Editing a nanobody against a Morganellaceae HTH domain-containing protein

The starting design is a 118-residue nanobody that rests all three CDR loops on its target, an HTH domain-containing protein from Morganellaceae (possibly a single domain of it).

Target sequence: MAIKLMVLGREGIFVALFTQQRLNQIFASILDEVVPQDELAKRFSVSTRTIRSDINEINALIQNYSAHILYERGHGYRLKVDDEALFAKLTQ

Starting nanobody: QVQLVESGGGLVRPGGSLRLSCAASGSIGIILSMGWYRQAPGKQRELVARIILGFMIEYADSVKGRFTISRDNAKNAVYLQMNSLKPEDTAVYYCNARVLDGDIKRYWGQGTQVTVSS

Backbone model:
């Protein structure tokens, strides 16, 4: 069973993986496509160092589900899943 | 392979409601996200609403408060309840899914027309 959080926001309560909404939004973007580091930095108005720190924080959680966000040189951040059955627990 | 089938489109007057349905069938892996995009004539396709990992919900700003996305886990289906419809909501609505099955695969439905007009 995945750990899911009830997070208070401007529009009420959300179910999320992280208390910081930037982390949830970065993860959602990378689930959708390979995303360049500078594109994430621009979208969230933070430094690329902050983006790298955010990725490390996301990886600290998703490694428990056999997944990692990897930097693909020349393209950006990409999701890699090693064990689909373990990863599927995030959706439960 | 995954097939997406949309239904529920139609013609409605401003202020009316419609409910869209999309069901996924076939050899379904892990659904990473499932939801709705729309495309009006002469415009680019845009996100309307999606459910990510089965629980994180994202809406376009233009539909917040009027549209509600939901899912049925047992049927691998998502629904879009569209209330307070406006002429600017007129578009072809496409179901979309991102599926993990070895790699990440993207599937689109054929689209269903929604027309909001007096």
């Amino acid at each position: 069973m995945a750990i899911k959080l009830m997070v208070l926001g401007r529009e009420g309560i959300f179910v999320a993986l992280f208390t910081q909404q930037r982390l949830n939004q970065i993860f959602a973007s990378i689930l959708d496509e390979v995303v360049p580091q500078d594109e994430l930095a621009k979208r969230f108005s933070v430094s690329t160092r902050t983006i790298r720190s955010d990725i490390n924080e996301i990886n600290a959680l998703i490694q428990n589900y056999s997944a990692h966000i990897l930097y693909e040189r020349g393209h950006g951040y990409r999701l890699k899943v090693d064990d689909e059955a373990l990863f599927a627990k995030l959706t439960q | 392979q995954v097939q997406l089938v949309e239904s529920g489109g139609g013609l409605v007057r401003p202020g009316g409601s419609l409910r869209l349905s999309c069901a996924a069938s076939g050899s379904i892996g892990i659904i990473l996200s499932m939801g709705w995009y729309r495309q009006a004539p002469g415009k680019q396709r845009e996100l309307v609403a999606r459910i990510i990992l089965g629980f994180m919900i994202e809406y376009a700003d233009s539909v917040k408060g009027r549209f509600t996305i939901s899912r049925d886990n047992a049927k691998n289906a998502v629904y879009l309840q569209m209330n307070s419809l406006k002429p600017e909501d007129t578009a072809v609505y496409y179901c979309n899914a991102r599926v993990l099955d070895g790699d990440i695969k993207r599937y689109w439905g054929q689209g269903t027309q929604v027309t909001v007009s007096s």

Numbering runs sequentially along each chain, not by an antibody scheme. In CDR2, binder Leu53 lies against target Phe27, Leu31, Phe87 and Thr91, while binder Phe55 covers the strand around target Val15. CDR1 and CDR3 meet the helix bearing target Glu84 and Phe87, and binder Arg50, Arg98 and Arg106 gather around target Asp32.

All structures and outcomes here are computed, not measured, with each effect derived by comparing predicted interfaces. Each step edits the template, meaning the best design so far.

1. Q: In CDR1, Ile30 touches target Glu84 and Ala88; in CDR3, Asp101 sits near that glutamate's like charge. What does I30N+D101M do to the interaction?
A: It is predicted to loosen it. Binder Asn30 keeps only the alanine contact, and Met101 grazes the glutamate. Losing hydrophobic packing at position 30 may outweigh the relief from repulsion.

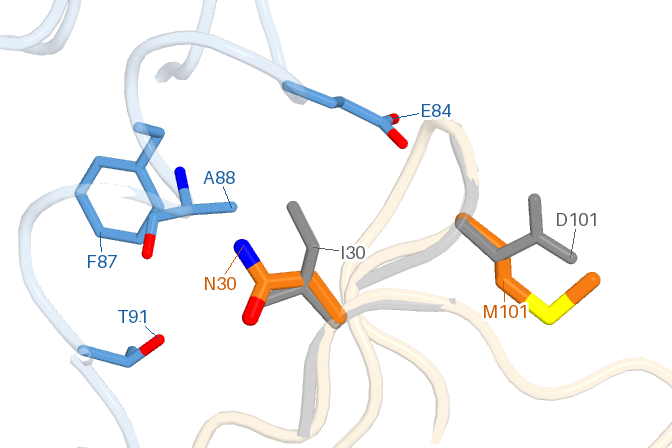
I30N+D101M beside target Glu84, Phe87 and Ala88, with old side chains gray, new ones orange and target residues blue. Throughout, dashed lines are the polar contacts of just the one model drawn; the text goes by what most predictions agree on, which may be fewer bonds.

2. Q: Starting from those same contacts with target Glu84 and Ala88, would I30V+D101N be expected to raise or lower binding?
A: Raise it, by prediction, and this becomes the template. Val30 rests on target Phe87 and Ala88, Asn101 hardly reaches target Glu84, and binder Ser33 gains a hydrogen bond to target Asp32. Removing the charge while keeping position 30 hydrophobic probably helps.

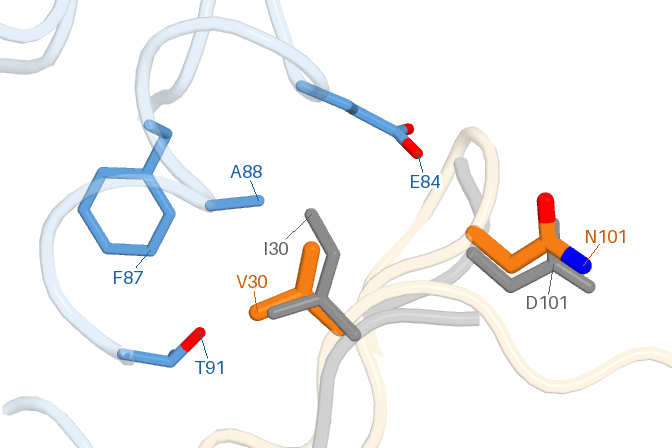
I30V+D101N beside target Glu84, Phe87 and Ala88.

3. Q: In CDR2, Phe55 covers target Lys4, Val15, Ala16 and Leu17, and Glu58 brushes target Ala28. After F55Q+E58F, does the binder attach better?
A: No, it is modelled to attach far less well. Gln55 keeps only target Val15 and hydrogen-bonds to the backbone of target Leu90. Phe58 meets target Gln25 and Ala28, apparently too little to replace the lost aromatic cover.

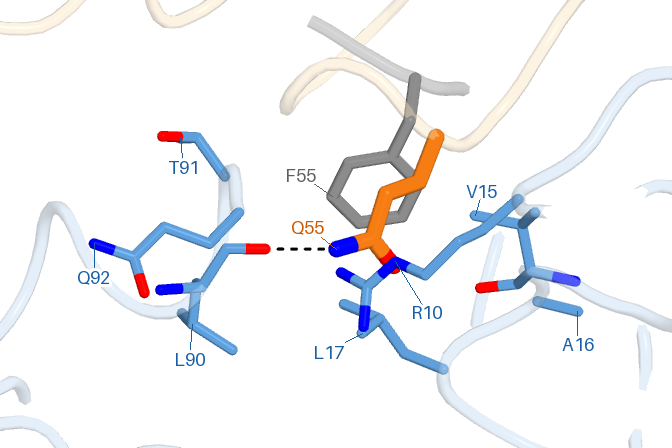
F55Q with target Val15, Ala16, Leu17 and Leu90.

4. Q: Ser33 in CDR1 hydrogen-bonds to target Asp32, and Ile52 in CDR2 touches target Ala28 and Leu31. Does S33T+I52V damage binding?
A: It doesn't; predicted binding improves, and both edits join the template. The old contacts survive, and Thr33 also reaches target Leu31. Threonine's extra methyl plausibly adds packing while its hydroxyl keeps the bond, though either edit could be responsible.

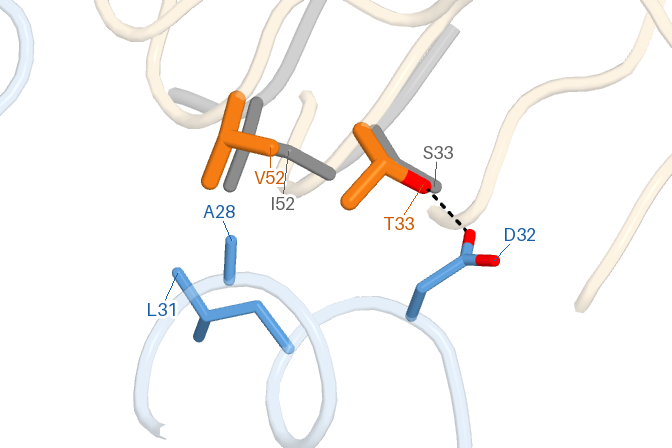
S33T+I52V with target Ala28, Leu31 and Asp32.

5. Q: Binder Thr33 contacts target Leu31 and Asp32, and Leu100 in CDR3 leans on target Val81 and Glu84. Does T33Y+L100H favour binding or disfavour it?
A: The prediction disfavours it. His100 adds a hydrogen bond to target Glu84. Tyr33 still bonds to target Asp32 but misses target Leu31, and binder Tyr37 loses its bond to the aspartate, suggesting crowding.

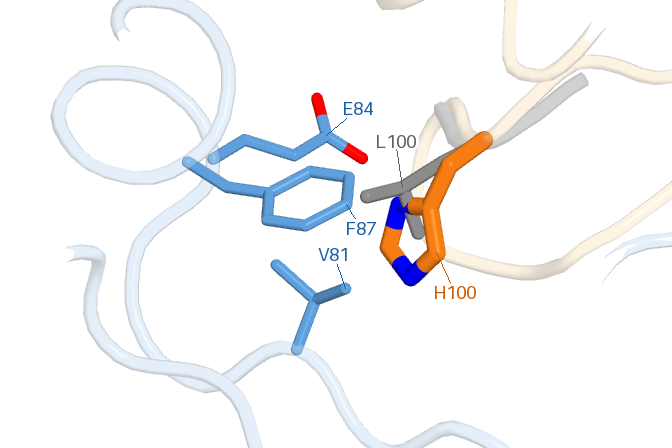
L100H with target Val81, Glu84 and Phe87.

6. Q: In CDR2, Arg50 forms a salt bridge with target Asp32, and Phe55 covers the target strand. How is binding affected by R50Y+F55V?
A: Very negatively, as computed, and the pose shifts. Tyr50 only skims target Ala28, while Val55 holds just target Val15, through packing and a backbone hydrogen bond. Giving up both the charge and the broad ring probably unseats the loop.

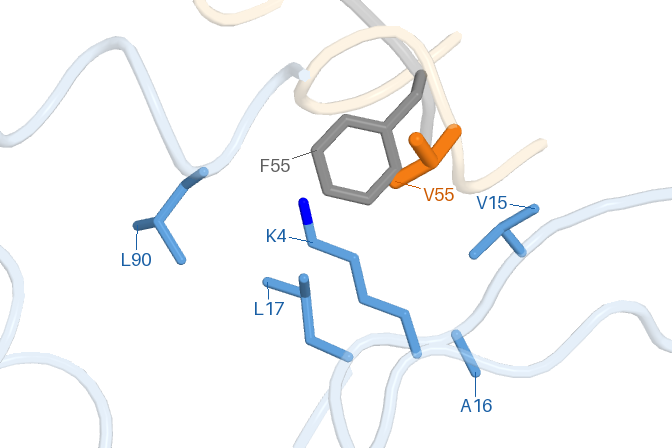
F55V with target Lys4, Val15, Ala16 and Leu17.

7. Q: Binder Leu53 nestles among target Phe27, Leu31, Phe87, Leu90 and Thr91, while Tyr59 in CDR2 grazes target Glu11. What does L53S+Y59N do to the interaction?
A: It greatly loosens the modelled interaction. Ser53 scarcely reaches target Thr91, and binder Asn59 stays peripheral. Serine seems too small and polar for this hydrophobic pocket.

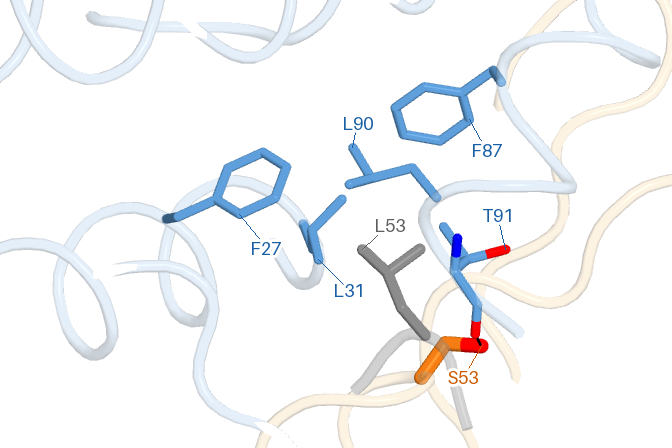
L53S with target Phe27, Leu31, Phe87, Leu90 and Thr91.

8. Q: Binder Thr33 contacts target Leu31 and Asp32, and binder Glu58 lightly touches target Asn24, Gln25 and Ala28. Would T33R+E58F raise or lower binding?
A: It is expected to lower it sharply. Arg33 forms a salt bridge with target Asp32, and Phe58 meets target Gln25 and Ala28. However, binder positions 33 and 52 both lose target Leu31, so arginine may be too long here despite its suitable charge.

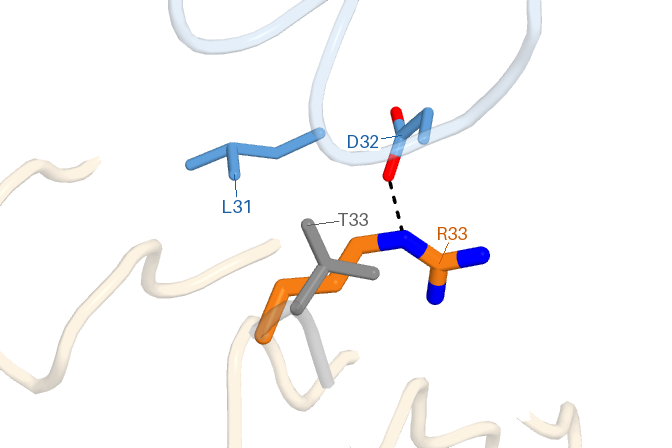
T33R with target Leu31 and Asp32.

9. Q: Binder Leu53 fills its pocket, and Asn96 in CDR3 just reaches target Asp32. After L53F+N96R, does the binder attach better?
A: No, predicted attachment is much weaker. Arg96 gains a salt bridge and hydrogen bond with target Asp32, but Phe53 loses target Phe27 and Leu90, and binder Val30 loses its helix contacts. The larger side chains may push the surfaces apart.

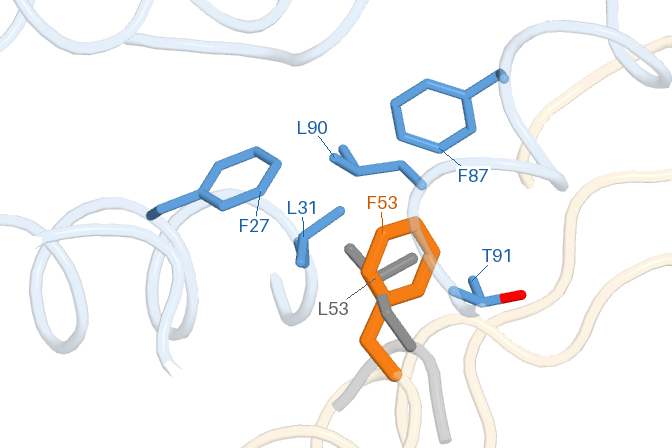
L53F with target Phe27, Leu31, Phe87, Leu90 and Thr91.

10. Q: Met56 in CDR2 touches target Phe27, and Arg106 in CDR3 holds target Asp32 by a salt bridge and a bond to its backbone. Does M56L+R106G damage binding?
A: It does; computed binding suffers badly. Leu56 touches target Ala16 instead, binder Gly106 makes no lasting contact, and binder Thr33 loses its hydrogen bond. A weakened network around the aspartate is the likely cause.

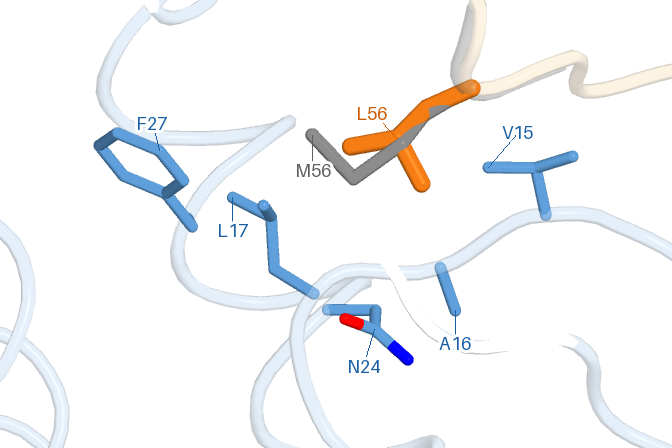
M56L with target Ala16, Asn24 and Phe27.

11. Q: Leu32 in CDR1 rests on target Leu79 and Phe87, while binder Glu58 skims the helix around target Gln25. Does L32S+E58A favour binding or disfavour it?
A: The prediction strongly disfavours it. The binder cannot be placed reliably, so there are no new contacts to interpret. Losing leucine's hydrophobic packing is one possible cause.

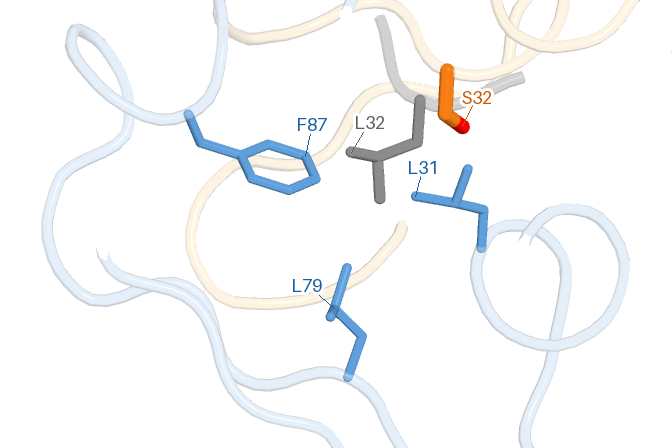
L32S with target Leu31, Leu79 and Phe87.

12. Q: With binder Leu53 in its pocket and binder Tyr59 brushing target Glu11, how is binding affected by L53F+Y59G?
A: Very negatively, in the model. The pose moves, Phe53 misses target Phe27, and binder Val30 and Leu32 both lose target Phe87. The ring may fit poorly, and glycine may make CDR2 too flexible.

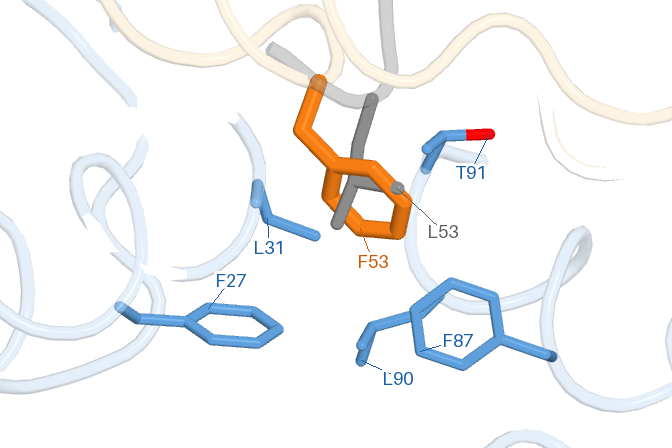
L53F among target Phe27, Leu31, Phe87, Leu90 and Thr91.

13. Q: Binder Phe55 lies across the target strand, and binder Arg106 pairs with target Asp32. What does F55M+R106Y do to the interaction?
A: It is predicted to loosen it severely. Met55 touches target Leu17 and Phe27, abandoning the rest of the old patch. Tyr106 bonds to the backbone of target Asp32 but cannot form a salt bridge. Both losses probably matter.

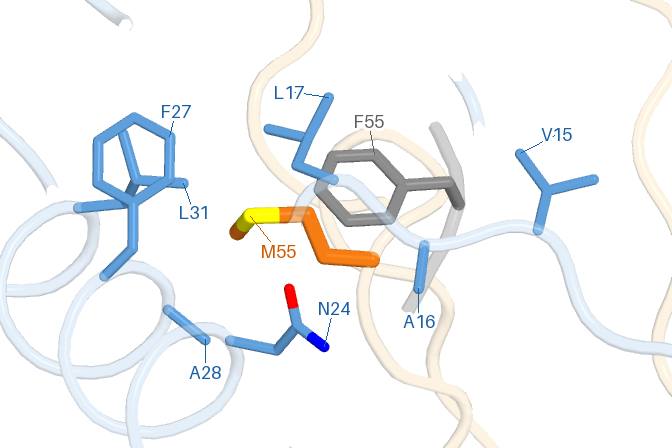
F55M near target Val15, Leu17 and Phe27, with the old binder laid onto the new pose.

14. Q: Ile57 in CDR2 has no stable target contact, and Ile104 in CDR3 touches target Leu79. Would I57T+I104S raise or lower binding?
A: It is expected to raise it, and both edits enter the template. Neither new residue holds the target steadily. Binder Leu32 trades target Leu79 for Leu31, and binder Met56 trades target Phe27 for Ala16 and Leu17. These exchanges do not clearly explain the gain.

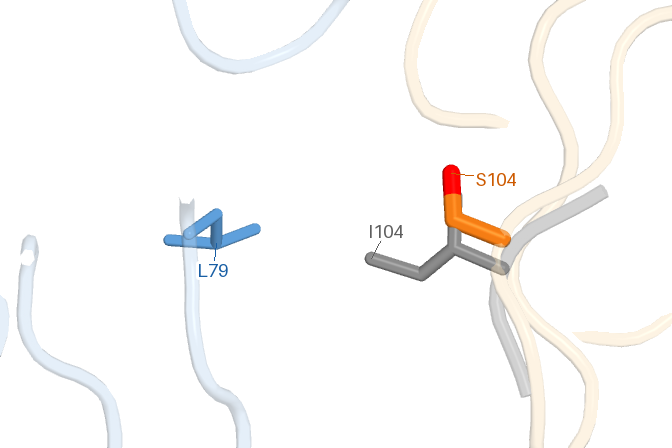
I104S with target Leu79.

15. Q: Binder Val52 touches target Ala28, and binder Phe55 still spans target Lys4, Val15, Ala16 and Leu17. After V52Y+F55L, does the binder attach better?
A: No, modelled attachment is far poorer. Tyr52 adds target Leu31, but Leu55 keeps only target Val15 and Leu17, and binder Met56 leaves target Ala16 and Leu17. Thinner cover over the strand seems costly.

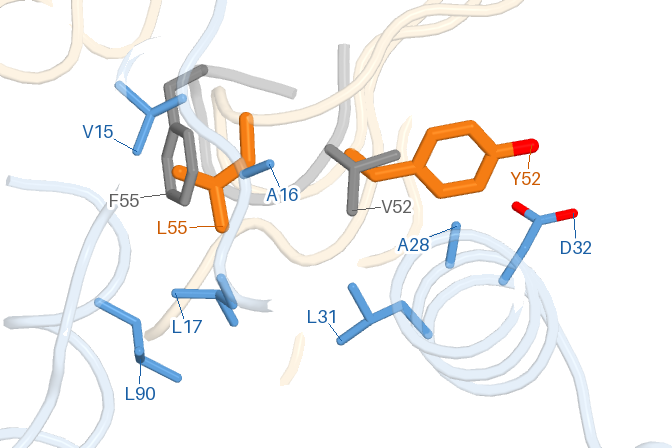
V52Y+F55L with target Val15, Leu17, Ala28 and Leu31.

16. Q: Binder Thr33 hydrogen-bonds to target Asp32, while binder Phe55 occupies the strand patch. Does T33D+F55Y damage binding?
A: It does; predicted binding suffers greatly. Asp33 puts a negative charge beside target Asp32, and Tyr55 swaps target Ala16 and Leu17 for Thr91 and Gln92. Repulsion and a displaced ring may both contribute.

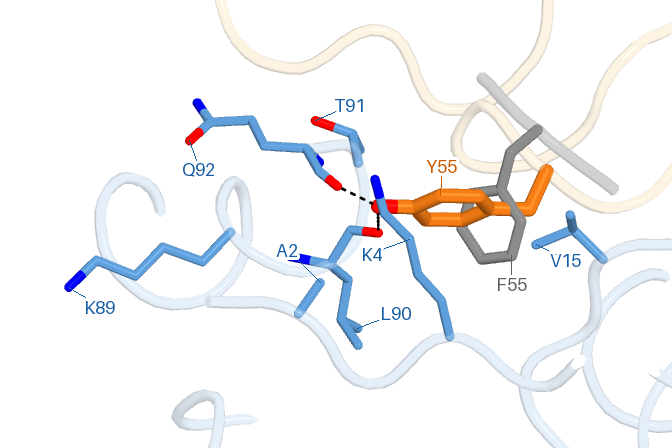
F55Y with target Lys4, Val15, Thr91 and Gln92.

17. Q: Binder Leu53 fills the pocket between the target's helices, and binder Phe55 covers the nearby strand. Does L53F+F55W favour binding or disfavour it?
A: The prediction disfavours it. Both positions keep their partners; Phe53 adds target Leu17, and Trp55 adds target Thr91 and a hydrogen bond to the backbone of target Leu90. Binder Val30 and Met56 lose some packing, perhaps through crowding, but the contacts offer no clear explanation.

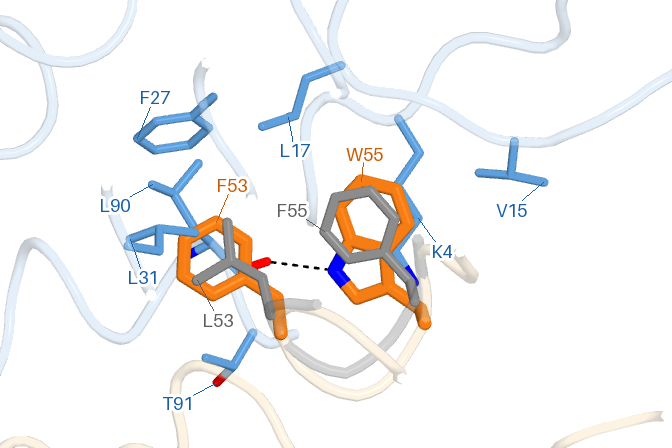
L53F+F55W with target Leu17, Phe27, Leu90 and Thr91.

The best design is the template from step 14, carrying I30V+S33T+I52V+I57T+D101N+I104S. It is predicted to bind far better than the start, with a confidently modelled interface.

Final nanobody: QVQLVESGGGLVRPGGSLRLSCAASGSIGVILTMGWYRQAPGKQRELVARIVLGFMTEYADSVKGRFTISRDNAKNAVYLQMNSLKPEDTAVYYCNARVLNGDSKRYWGQGTQVTVSS

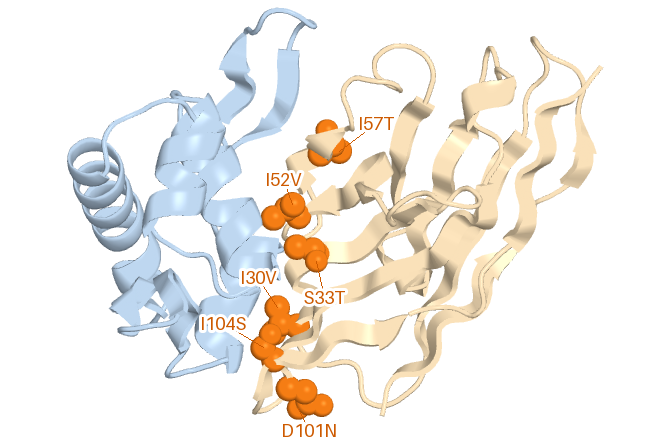
The final complex, target pale blue and binder pale orange, with side chains that differ from the start as orange spheres.

Because the edits come in pairs, preferences at single positions are inferences. The predictions favour a hydrophobic core in CDR2, with Leu53 in the pocket lined by target Phe27, Leu31 and Phe87, and Phe55 across target Lys4, Val15, Ala16 and Leu17. Every step replacing either fares worse, even with larger rings. Aliphatic binder residues Val30, Leu32 and Leu100 extend the packing along the helix bearing target Phe87.

Around target Asp32, the predictions favour a small hydroxyl-bearing residue at binder position 33, supported by binder Tyr37, Arg50, Arg98 and Arg106. Near target Glu84, they favour neutral Asn101 in the binder when position 30 stays hydrophobic. They argue against bulky or acidic residues at binder position 33, polar replacements at 30, 32, 53 or 55, and removing the arginine at 50 or 106. An added hydrogen bond or salt bridge seems a poor trade when it costs existing packing.